# Substitutions in a nanobody designed against a SnoaL-like protein

The target was a SnoaL-like domain-containing protein from Candidatus Marinimicrobia, and its sequence here may cover just one domain.

Target sequence: MTPIRMARVETGVRVIIQLIECFNRHDADKMTDLFSENVTLDDFSGSTYTGRDSVVVFFSEIFQKNPEMILETEELVGYGYRCTLRWNIKQDKKSDVSHCKRGLTLFLVRGDQICEINSYAKLRLRD

Starting nanobody (VHH) sequence: DVQLQASGGGSVQAGGSLRLSCVASQNILDFNVMGWYRQVPGSQRERVALISGDFTKYAGSVEGRFTISRDNAKNSIYLQMNNLKPEDSAVYYCRAQSNGAYWGQGTQVTVSS

Structure prediction before any mutation:
Amino acid sequence: MTPIRMARVETGVRVIIQLIECFNRHDADKMTDLFSENVTLDDFSGSTYTGRDSVVVFFSEIFQKNPEMILETEELVGYGYRCTLRWNIKQDKKSDVSHCKRGLTLFLVRGDQICEINSYAKLRLRD
Amino acid sequence: DVQLQASGGGSVQAGGSLRLSCVASQNILDFNVMGWYRQVPGSQRERVALISGDFTKYAGSVEGRFTISRDNAKNSIYLQMNNLKPEDSAVYYCRAQSNGAYWGQGTQVTVSS
């Protein structure tokens, strides 16, 4: 891995760590600096949000509806401009992983800003 | 080509009210989100209020005093500003977001003590 590629990986991972911190503080206003102007979010329910303000609204609405929600990192890996976050979301800190939603989010990070967010949740086919 | 026309600014004493209007040149249902920003000289534009469908979000400094609303038939959004404070003095801009972002021209709000 070249030094330039290593620096991009470190920057991207750092940005995603900041995003997770903002998520767990439920601080959608602080997230603004992490998103590019034309950021896109394709959420795991199939909805697409285009533009910085649309993505901020997405997170703000989630936090308002779920005041105890916590995201836990299972794995965060960077490669070039891409970061992959494996996560679980609990309704509160005391919730068992077996009662939470689990998934994967792919990020495109250019410079110090998130440009693309694609989330995929694990399905429970027996239900 | 989207045009946003903001109006309703002016001078008012502290404790007073103003209502800003923003008229879009196209159907506002085509935008994912609309909102109001404000800027004082030397600072970055600050998000004041957003509206998307039935969801609204306010900056903490204005919550309880300001109300964003929309009228789809008039292709307009509004910002009702009550109990104005000198700290609310700024140029107010309306913004709409879809695939790109569109800004109105600013309208000056000046609140005197």
């Amino acid at each position: 891995m070249t030094p330039i590629r290593m620096a991009r990986v470190e920057t991207g991972v750092r940005v995603i760590i900041q995003l997770i911190e903002c998520f767990n503080r439920h601080d959608a206003d602080k997230m603004t600096d992490l998103f590019s102007e034309n950021v896109t979010l394709d959420d795991f329910s199939g909805s697409t949000y285009t533009g910085r303000d649309s993505v901020v609204v997405f997170f703000s609405e989630i936090f308002q509806k779920n005041p105890e929600m916590i995201l836990e990192t299972e794995e965060l890996v960077g490669y070039g401009y891409r970061c992959t976050l494996r996560w679980n979301i609990k309704q509160d800190k005391k919730s068992d992983v077996s009662h939470c939603k689990r998934g994967l989010t792919l990020f495109l990070v250019r410079g110090d800003q998130i440009c693309e967010i694609n989330s995929y949740a694990k399905l429970r086919l027996r239900d | 080509d989207v045009q946003l026309q903001a109006s309703g600014g002016g001078s008012v004493q502290a404790g007073g009210s103003l209502r800003l209007s923003c008229v879009a040149s196209q159907n506002i249902l085509d935008f994912n989100v609309m909102g109001w920003y404000r800027q004082v000289p030397g600072s970055q534009r600050e998000r004041v209020a957003l509206i998307s469908g039935d969801f609204t979000k306010y900056a903490g400094s204005v919550e309880g005093r300001f109300t964003i609303s929309r009228d789809n038939a008039k292709n307009s959004i509004y910002l009702q500003m009550n109990n104005l404070k000198p700290e609310d003095s700024a140029v107010y801009y309306c913004r709409a977001q879809s695939n790109g972002a569109y800004w109105g021209q600013g309208t000056q709000v000046t609140v005197s003590s």

Residues were numbered sequentially along each chain, not by an antibody scheme. Structures and binding outcomes alike were computer predictions rather than measurements.

The site was mostly helical. A stretch from target Arg52 to Gln64 presented acidic Asp53 beside hydrophobic Val56 and Val57, with Asp29, Thr32, the strand residue Thr50 and the loop residue Gly51 nearby.

In the starting nanobody, CDR2 lay against target residues between Asp53 and Gln64, while Val33 of CDR1 met target Asp53 and Ser54. Framework Tyr37 hydrogen-bonded to target Asp53, and framework Arg47 formed salt bridges with target Asp29 and Asp53. In CDR3, Arg95 also paired with target Asp53, and Gln97 rested on target Gly51.

Each design was compared with the parent sequence, meaning the best one up to that point. All substitutions were in the nanobody.

## Design 1: p.Leu50Glu

With p.Leu50Glu in CDR2, predicted affinity decreased sharply. Nanobody Leu50 had rested against target Asp53 and Val57, whereas the variant could not be placed reliably on the target. Glutamate probably removed a hydrophobic partner for the valine while bringing negative charge close to the aspartate. The parent sequence was kept.

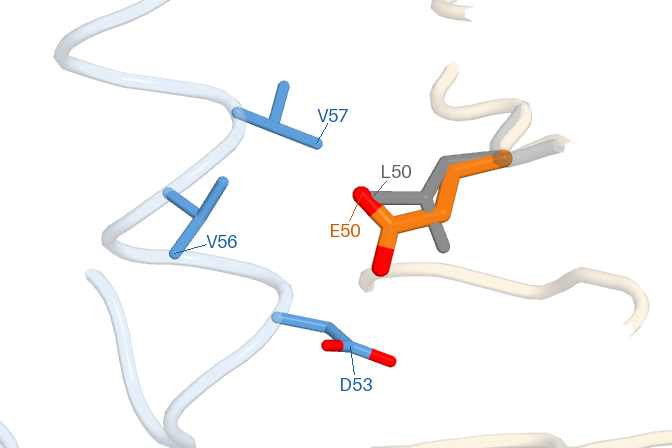
The p.Leu50Glu variant is laid onto the parent's pose near target Asp53, Val56 and Val57, with the old side chain gray, the new one orange and target residues blue. Dashes in these pictures mark polar contacts in a single prediction; a bond that most other predictions lack is treated as absent in the text.

## Design 2: p.Ser52Met

The CDR2 substitution p.Ser52Met was expected to hurt binding and was dropped. Serine had contacted target Val57. Methionine kept that contact and reached target Tyr49 and Ser54, while nanobody Gln97 gained a hydrogen bond to the backbone of target Glu37. These gains did not explain the decline, a reminder that a side chain can touch more of the target without improving the prediction.

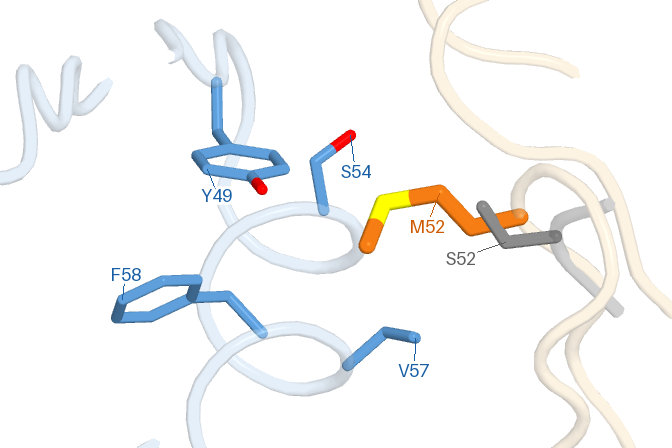
The p.Ser52Met substitution is shown with target Tyr49, Ser54, Val57 and Phe58.

## Design 3: p.Leu50Lys

Computed binding went down steeply with p.Leu50Lys, leaving the parent sequence in place. No dependable binding orientation emerged. Lysine might seem a natural partner for target Asp53, but leucine had also covered target Val57. Since both charges fared badly, the position probably needed a nonpolar side chain: a charged group pays heavily for giving up its surrounding water.

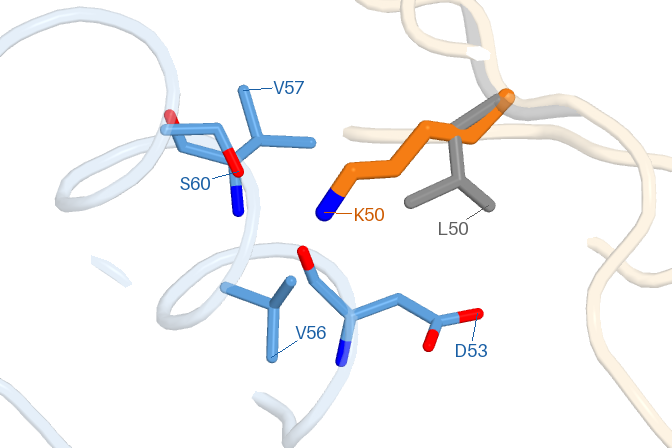
The p.Leu50Lys variant is overlaid on the parent's pose beside target Asp53, Val56, Val57 and Ser60.

## Design 4: p.Leu50Ile and p.Thr56Ile

Pairing p.Leu50Ile with p.Thr56Ile, both in CDR2, decreased predicted affinity, and neither was retained. Nanobody Ile50 only grazed target Val57 and lacked leucine's contact with target Asp53, while position 56 lost its faint contact with target Gln64. Nanobody Gln97 gained a hydrogen bond to target Ser54, but nanobody Arg47 lost its salt bridge to target Asp53.

Isoleucine branches closer to the backbone than leucine and may have fitted the surface less well, although the effects of the two substitutions could not be separated.

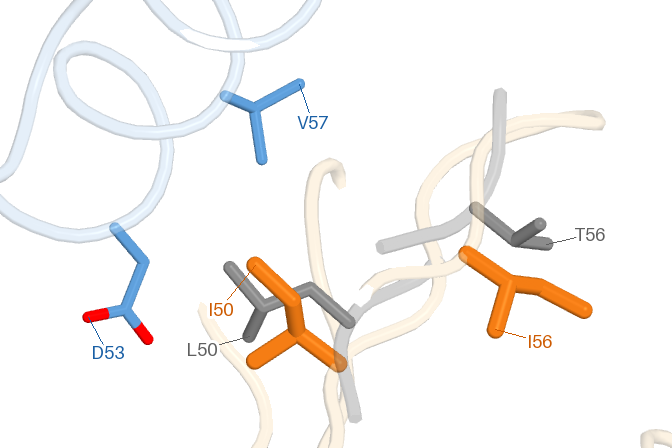
The p.Leu50Ile and p.Thr56Ile substitutions appear with target Asp53 and Val57.

## Design 5: p.Leu50Phe and p.Ser98Leu

Together, p.Leu50Phe in CDR2 and p.Ser98Leu in CDR3 were expected to hurt binding severely. In the parent sequence, Leu50 sat against target Asp53 and Val57, and Ser98 just brushed target Thr50. The variant gave no trustworthy complex for comparison. An aromatic ring may have been too bulky at position 50, but the CDR3 change could also have contributed. Both were discarded.

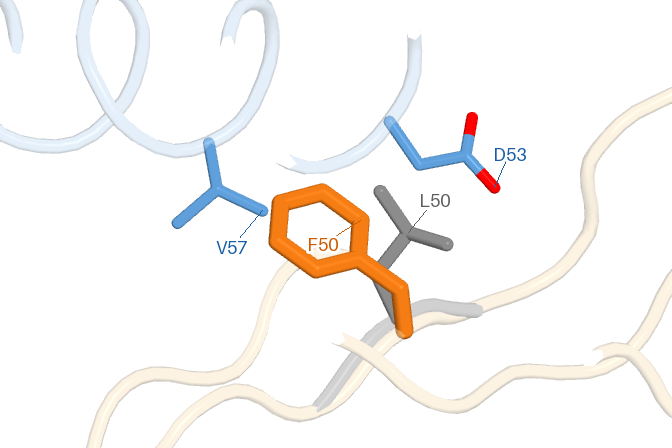
The p.Leu50Phe substitution is placed on the parent's pose next to target Asp53 and Val57.

## Design 6: p.Arg95Ser

Predicted affinity increased with p.Arg95Ser in CDR3, and this design became the parent sequence. Arginine had formed a salt bridge with target Asp53, which serine scarcely reached.

Losing a salt bridge would not by itself explain a gain. One possibility was crowding: nanobody Tyr37 and Arg47 already engaged that aspartate, so another long, positive side chain may have cost more to accommodate than it contributed.

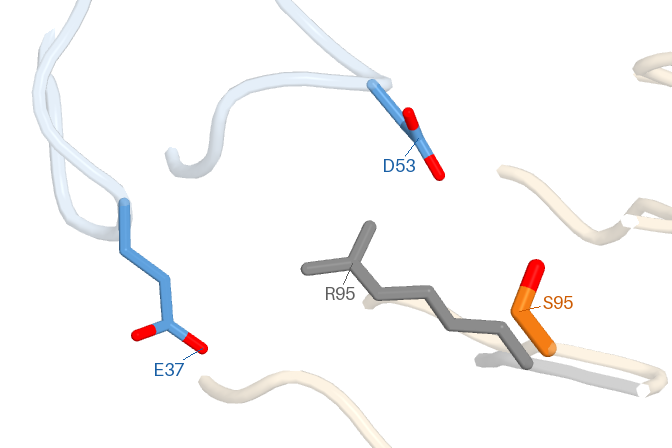
The p.Arg95Ser substitution is shown with target Glu37 and Asp53.

## Design 7: p.Phe55Tyr and p.Ser98Trp

Combining p.Phe55Tyr in CDR2 with p.Ser98Trp in CDR3 sent computed binding far down. Nanobody Phe55 had lain across target Val57, Ser60, Glu61 and Gln64, and nanobody Ser98 had lightly touched target Thr50. The variant's placement was too uncertain to reveal new contacts. The added hydroxyl, the large indole or both could have disturbed the fit, and neither substitution was kept.

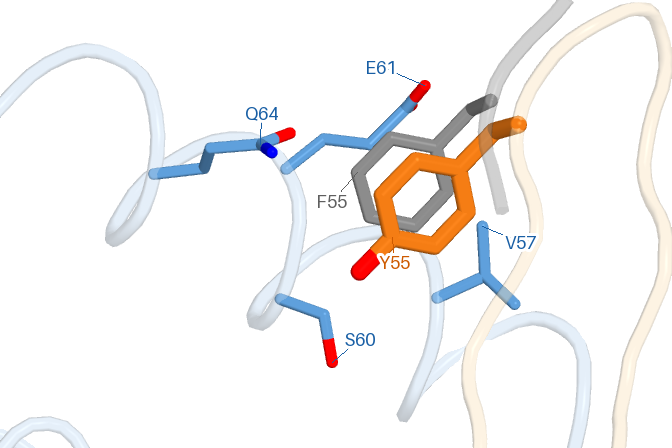
The p.Phe55Tyr substitution appears beside target Val57, Ser60, Glu61 and Gln64.

## Design 8: p.Leu50Gln and p.Thr56Ser

A large decrease in predicted affinity followed p.Leu50Gln with p.Thr56Ser, so the parent sequence stood. This CDR2 variant had no well-defined position on the target. Glutamine is uncharged but polar, and plausibly covered target Val57 less well than leucine. Nanobody Thr56 had only skimmed target Gln64, though its replacement could still have affected the loop.

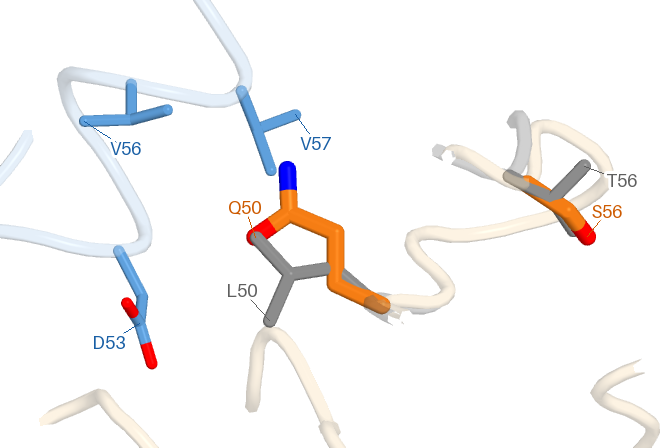
The variant with p.Leu50Gln and p.Thr56Ser is laid onto the parent's pose near target Asp53, Val56 and Val57.

## Design 9: p.Val33His

In CDR1, p.Val33His was expected to hurt binding greatly and was set aside. The parent's Val33 nestled against target Asp53, Ser54 and Val57, but no reliable complex was predicted with histidine. Its larger, polar ring probably matched this patch poorly compared with compact, nonpolar valine.

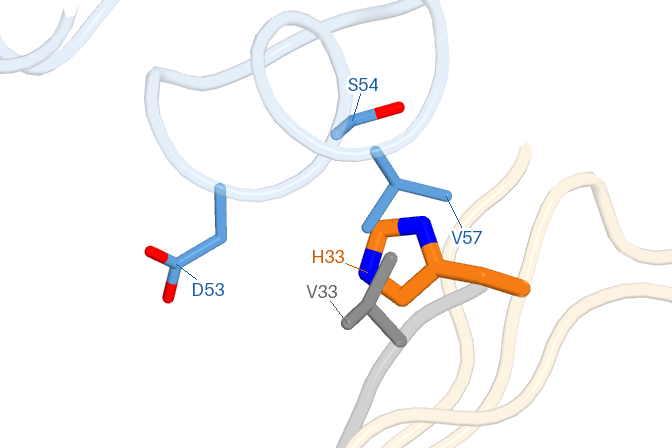
The p.Val33His substitution is shown with target Asp53, Ser54 and Val57.

## Design 10: p.Val33Ile and p.Lys57Leu

Computed binding went down markedly when p.Val33Ile in CDR1 accompanied p.Lys57Leu in CDR2. Nanobody Lys57 had formed a salt bridge with target Asp29 and leaned on target Val56 and Ser60. Leucine could not supply that charge, and isoleucine added bulk where valine had met the helix. With the variant's orientation uncertain, either change could have been responsible. Neither was carried forward.

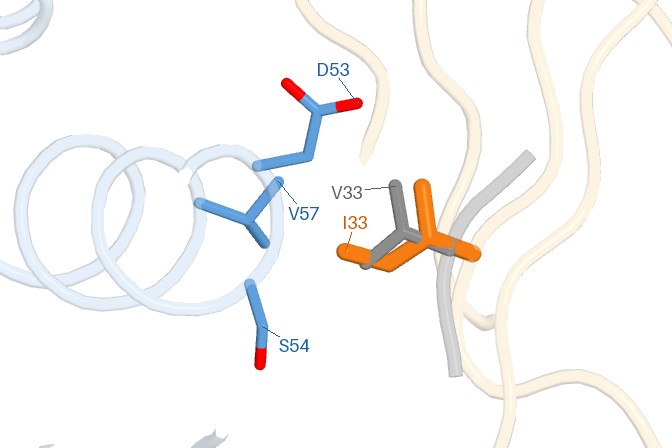
The p.Val33Ile substitution appears with target Asp53, Ser54 and Val57.

## Design 11: p.Phe55Ile

The substitution p.Phe55Ile greatly decreased predicted affinity and was not adopted. Isoleucine preserved the contacts with target Val57 and Glu61 but lost those with Ser60 and Gln64. Hydrophobicity alone therefore seemed insufficient here, as the broad phenyl ring spanned turns of the helix that the shorter side chain did not.

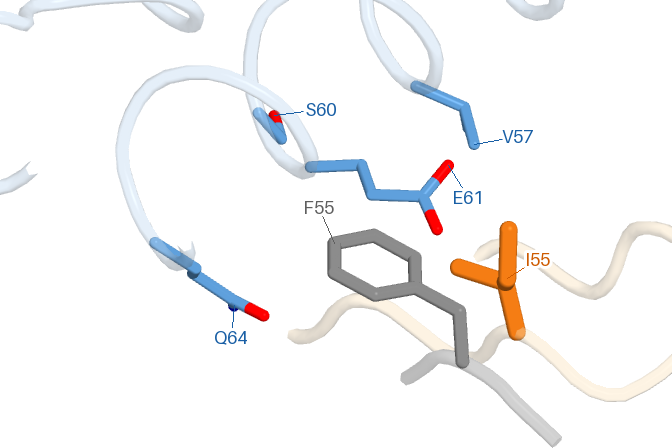
The p.Phe55Ile substitution is shown beside target Val57, Ser60, Glu61 and Gln64.

## Design 12: p.Phe55Tyr

On its own, p.Phe55Tyr drove computed binding far down, and the parent sequence was retained. Tyrosine still met target Val57, Ser60 and Glu61 but no longer Gln64. Elsewhere, nanobody Arg47 gained packing against target Thr32.

The hydroxyl may have shifted the ring or been costly to shield from water. Either way, this substitution was enough to cause a large predicted loss without the tryptophan of design 7.

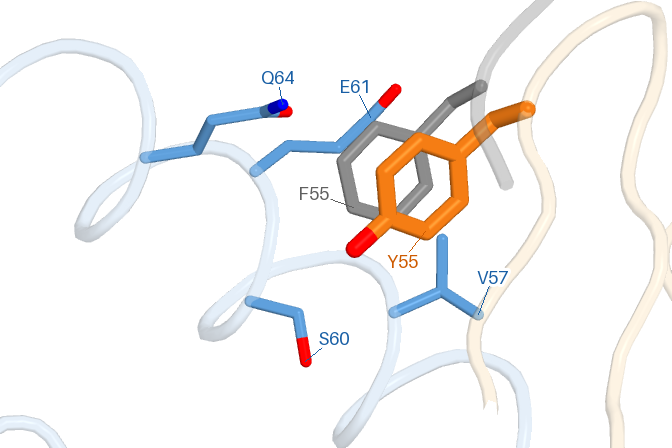
Target Val57, Ser60, Glu61 and Gln64 are drawn around p.Phe55Tyr.

## Design 13: p.Leu50Lys

Repeated in the parent sequence carrying Ser95, p.Leu50Lys was again expected to hurt binding severely and was dropped. Leucine's contacts with target Asp53 and Val57 gave way to an uncertain arrangement. Removing nanobody Arg95 had not made lysine acceptable, which suggested that repulsion from that arginine was not the main problem in design 3.

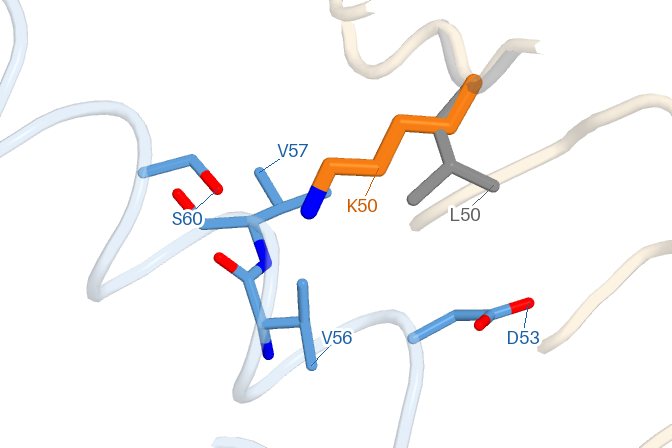
The p.Leu50Lys variant is superimposed on the parent's pose with target Asp53, Val56, Val57 and Ser60.

## Design 14: p.Val33Ser

Predicted affinity decreased steeply with p.Val33Ser, so valine stayed. The variant could not be positioned with confidence. Serine probably offered too little nonpolar surface to replace valine against target Asp53, Ser54 and Val57. Together with the histidine result, this suggested that polar side chains, large or small, suited the position poorly.

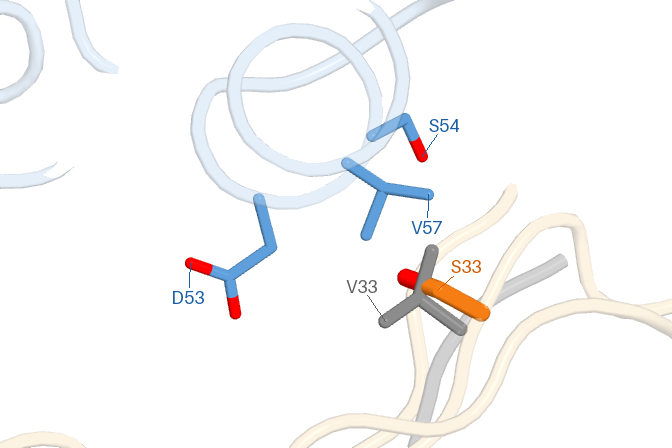
The p.Val33Ser substitution is shown near target Asp53, Ser54 and Val57.

## Design 15: p.Asn32Asp and p.Asn99Lys

The combination of p.Asn32Asp in CDR1 and p.Asn99Lys in CDR3 was expected to help binding, and both entered the parent sequence. Nanobody Asp32 brushed target Ser54, just as asparagine had. Nanobody Lys99 made a glancing contact with target Thr50, where asparagine had lacked any consistent partner. Elsewhere, nanobody Thr56 gained a backbone hydrogen bond to target Gln64.

These changes at the rim may have adjusted how the loops sat, but their own faint contacts explained little, and neither could be credited alone.

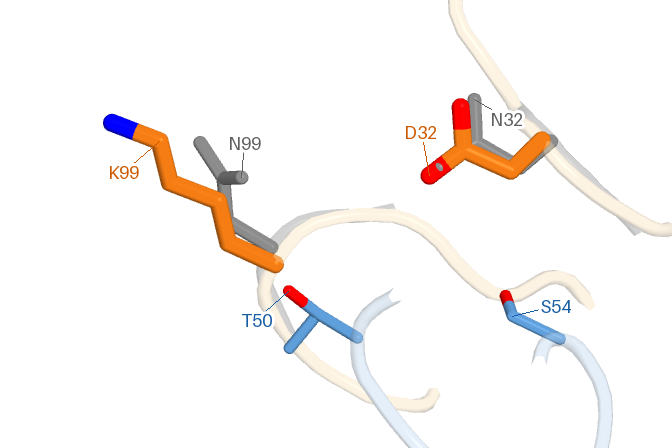
The p.Asn32Asp and p.Asn99Lys substitutions appear with target Thr50 and Ser54.

## Design 16: p.Phe55Pro

With p.Phe55Pro, computed binding went down sharply, and the parent sequence was unchanged. No reliable bound arrangement was found. Proline removed the aromatic ring that had covered target Val57, Ser60, Glu61 and Gln64, and its constrained backbone may also have distorted CDR2.

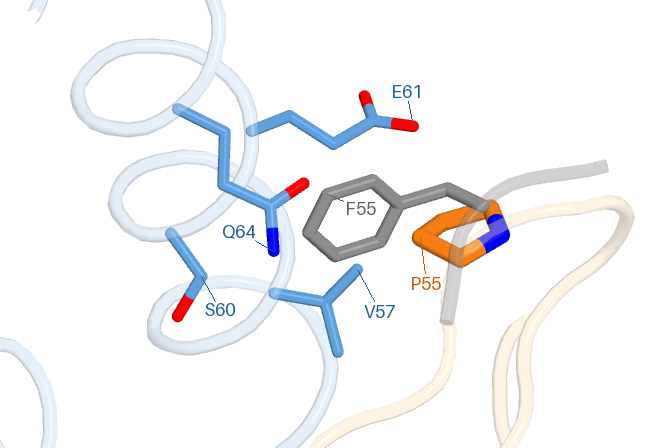
The p.Phe55Pro substitution is shown with target Val57, Ser60, Glu61 and Gln64.

## The resulting nanobody

Design 15 was the best overall, carrying p.Asn32Asp, p.Arg95Ser and p.Asn99Lys. Its predicted binding was far better than that of the starting nanobody, and its interface was modelled with moderate confidence.

Final sequence: DVQLQASGGGSVQAGGSLRLSCVASQNILDFDVMGWYRQVPGSQRERVALISGDFTKYAGSVEGRFTISRDNAKNSIYLQMNNLKPEDSAVYYCSAQSKGAYWGQGTQVTVSS

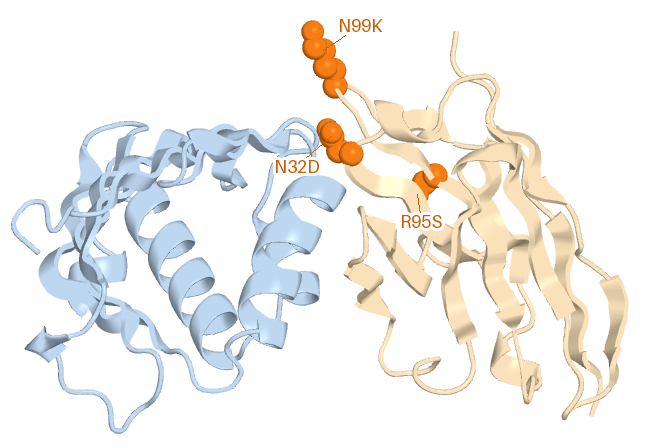
The whole final complex is shown with the target pale blue, the nanobody pale orange and side chains that differ from the start as orange spheres.

## What this target wanted from a binder

The predictions favored closely fitted nonpolar side chains around target Val57: compact valine at nanobody position 33, leucine at 50 and phenylalanine at 55, with small serine preferred to methionine at 52. Polar contacts complemented this patch. Nanobody Tyr37 and Arg47 engaged target Asp53, and nanobody Arg47 and Lys57 paired with target Asp29, although none of these nanobody residues was tested alone. The gains came from serine in place of arginine at nanobody position 95, and from Asp32 and Lys99 together at the rim.

The predictions argued against either charge at nanobody position 50, polar replacements at 33, and tyrosine, isoleucine or proline at 55. Designs with a bulky residue at 98, leucine at 57 or other replacements at 33, 50 and 56 also fared worse, though these came only in pairs. Overall, the predictions favored preserving the hydrophobic core and its neighboring salt bridges from Arg47 and Lys57, since even a change as modest as one added hydroxyl on the core could be costly.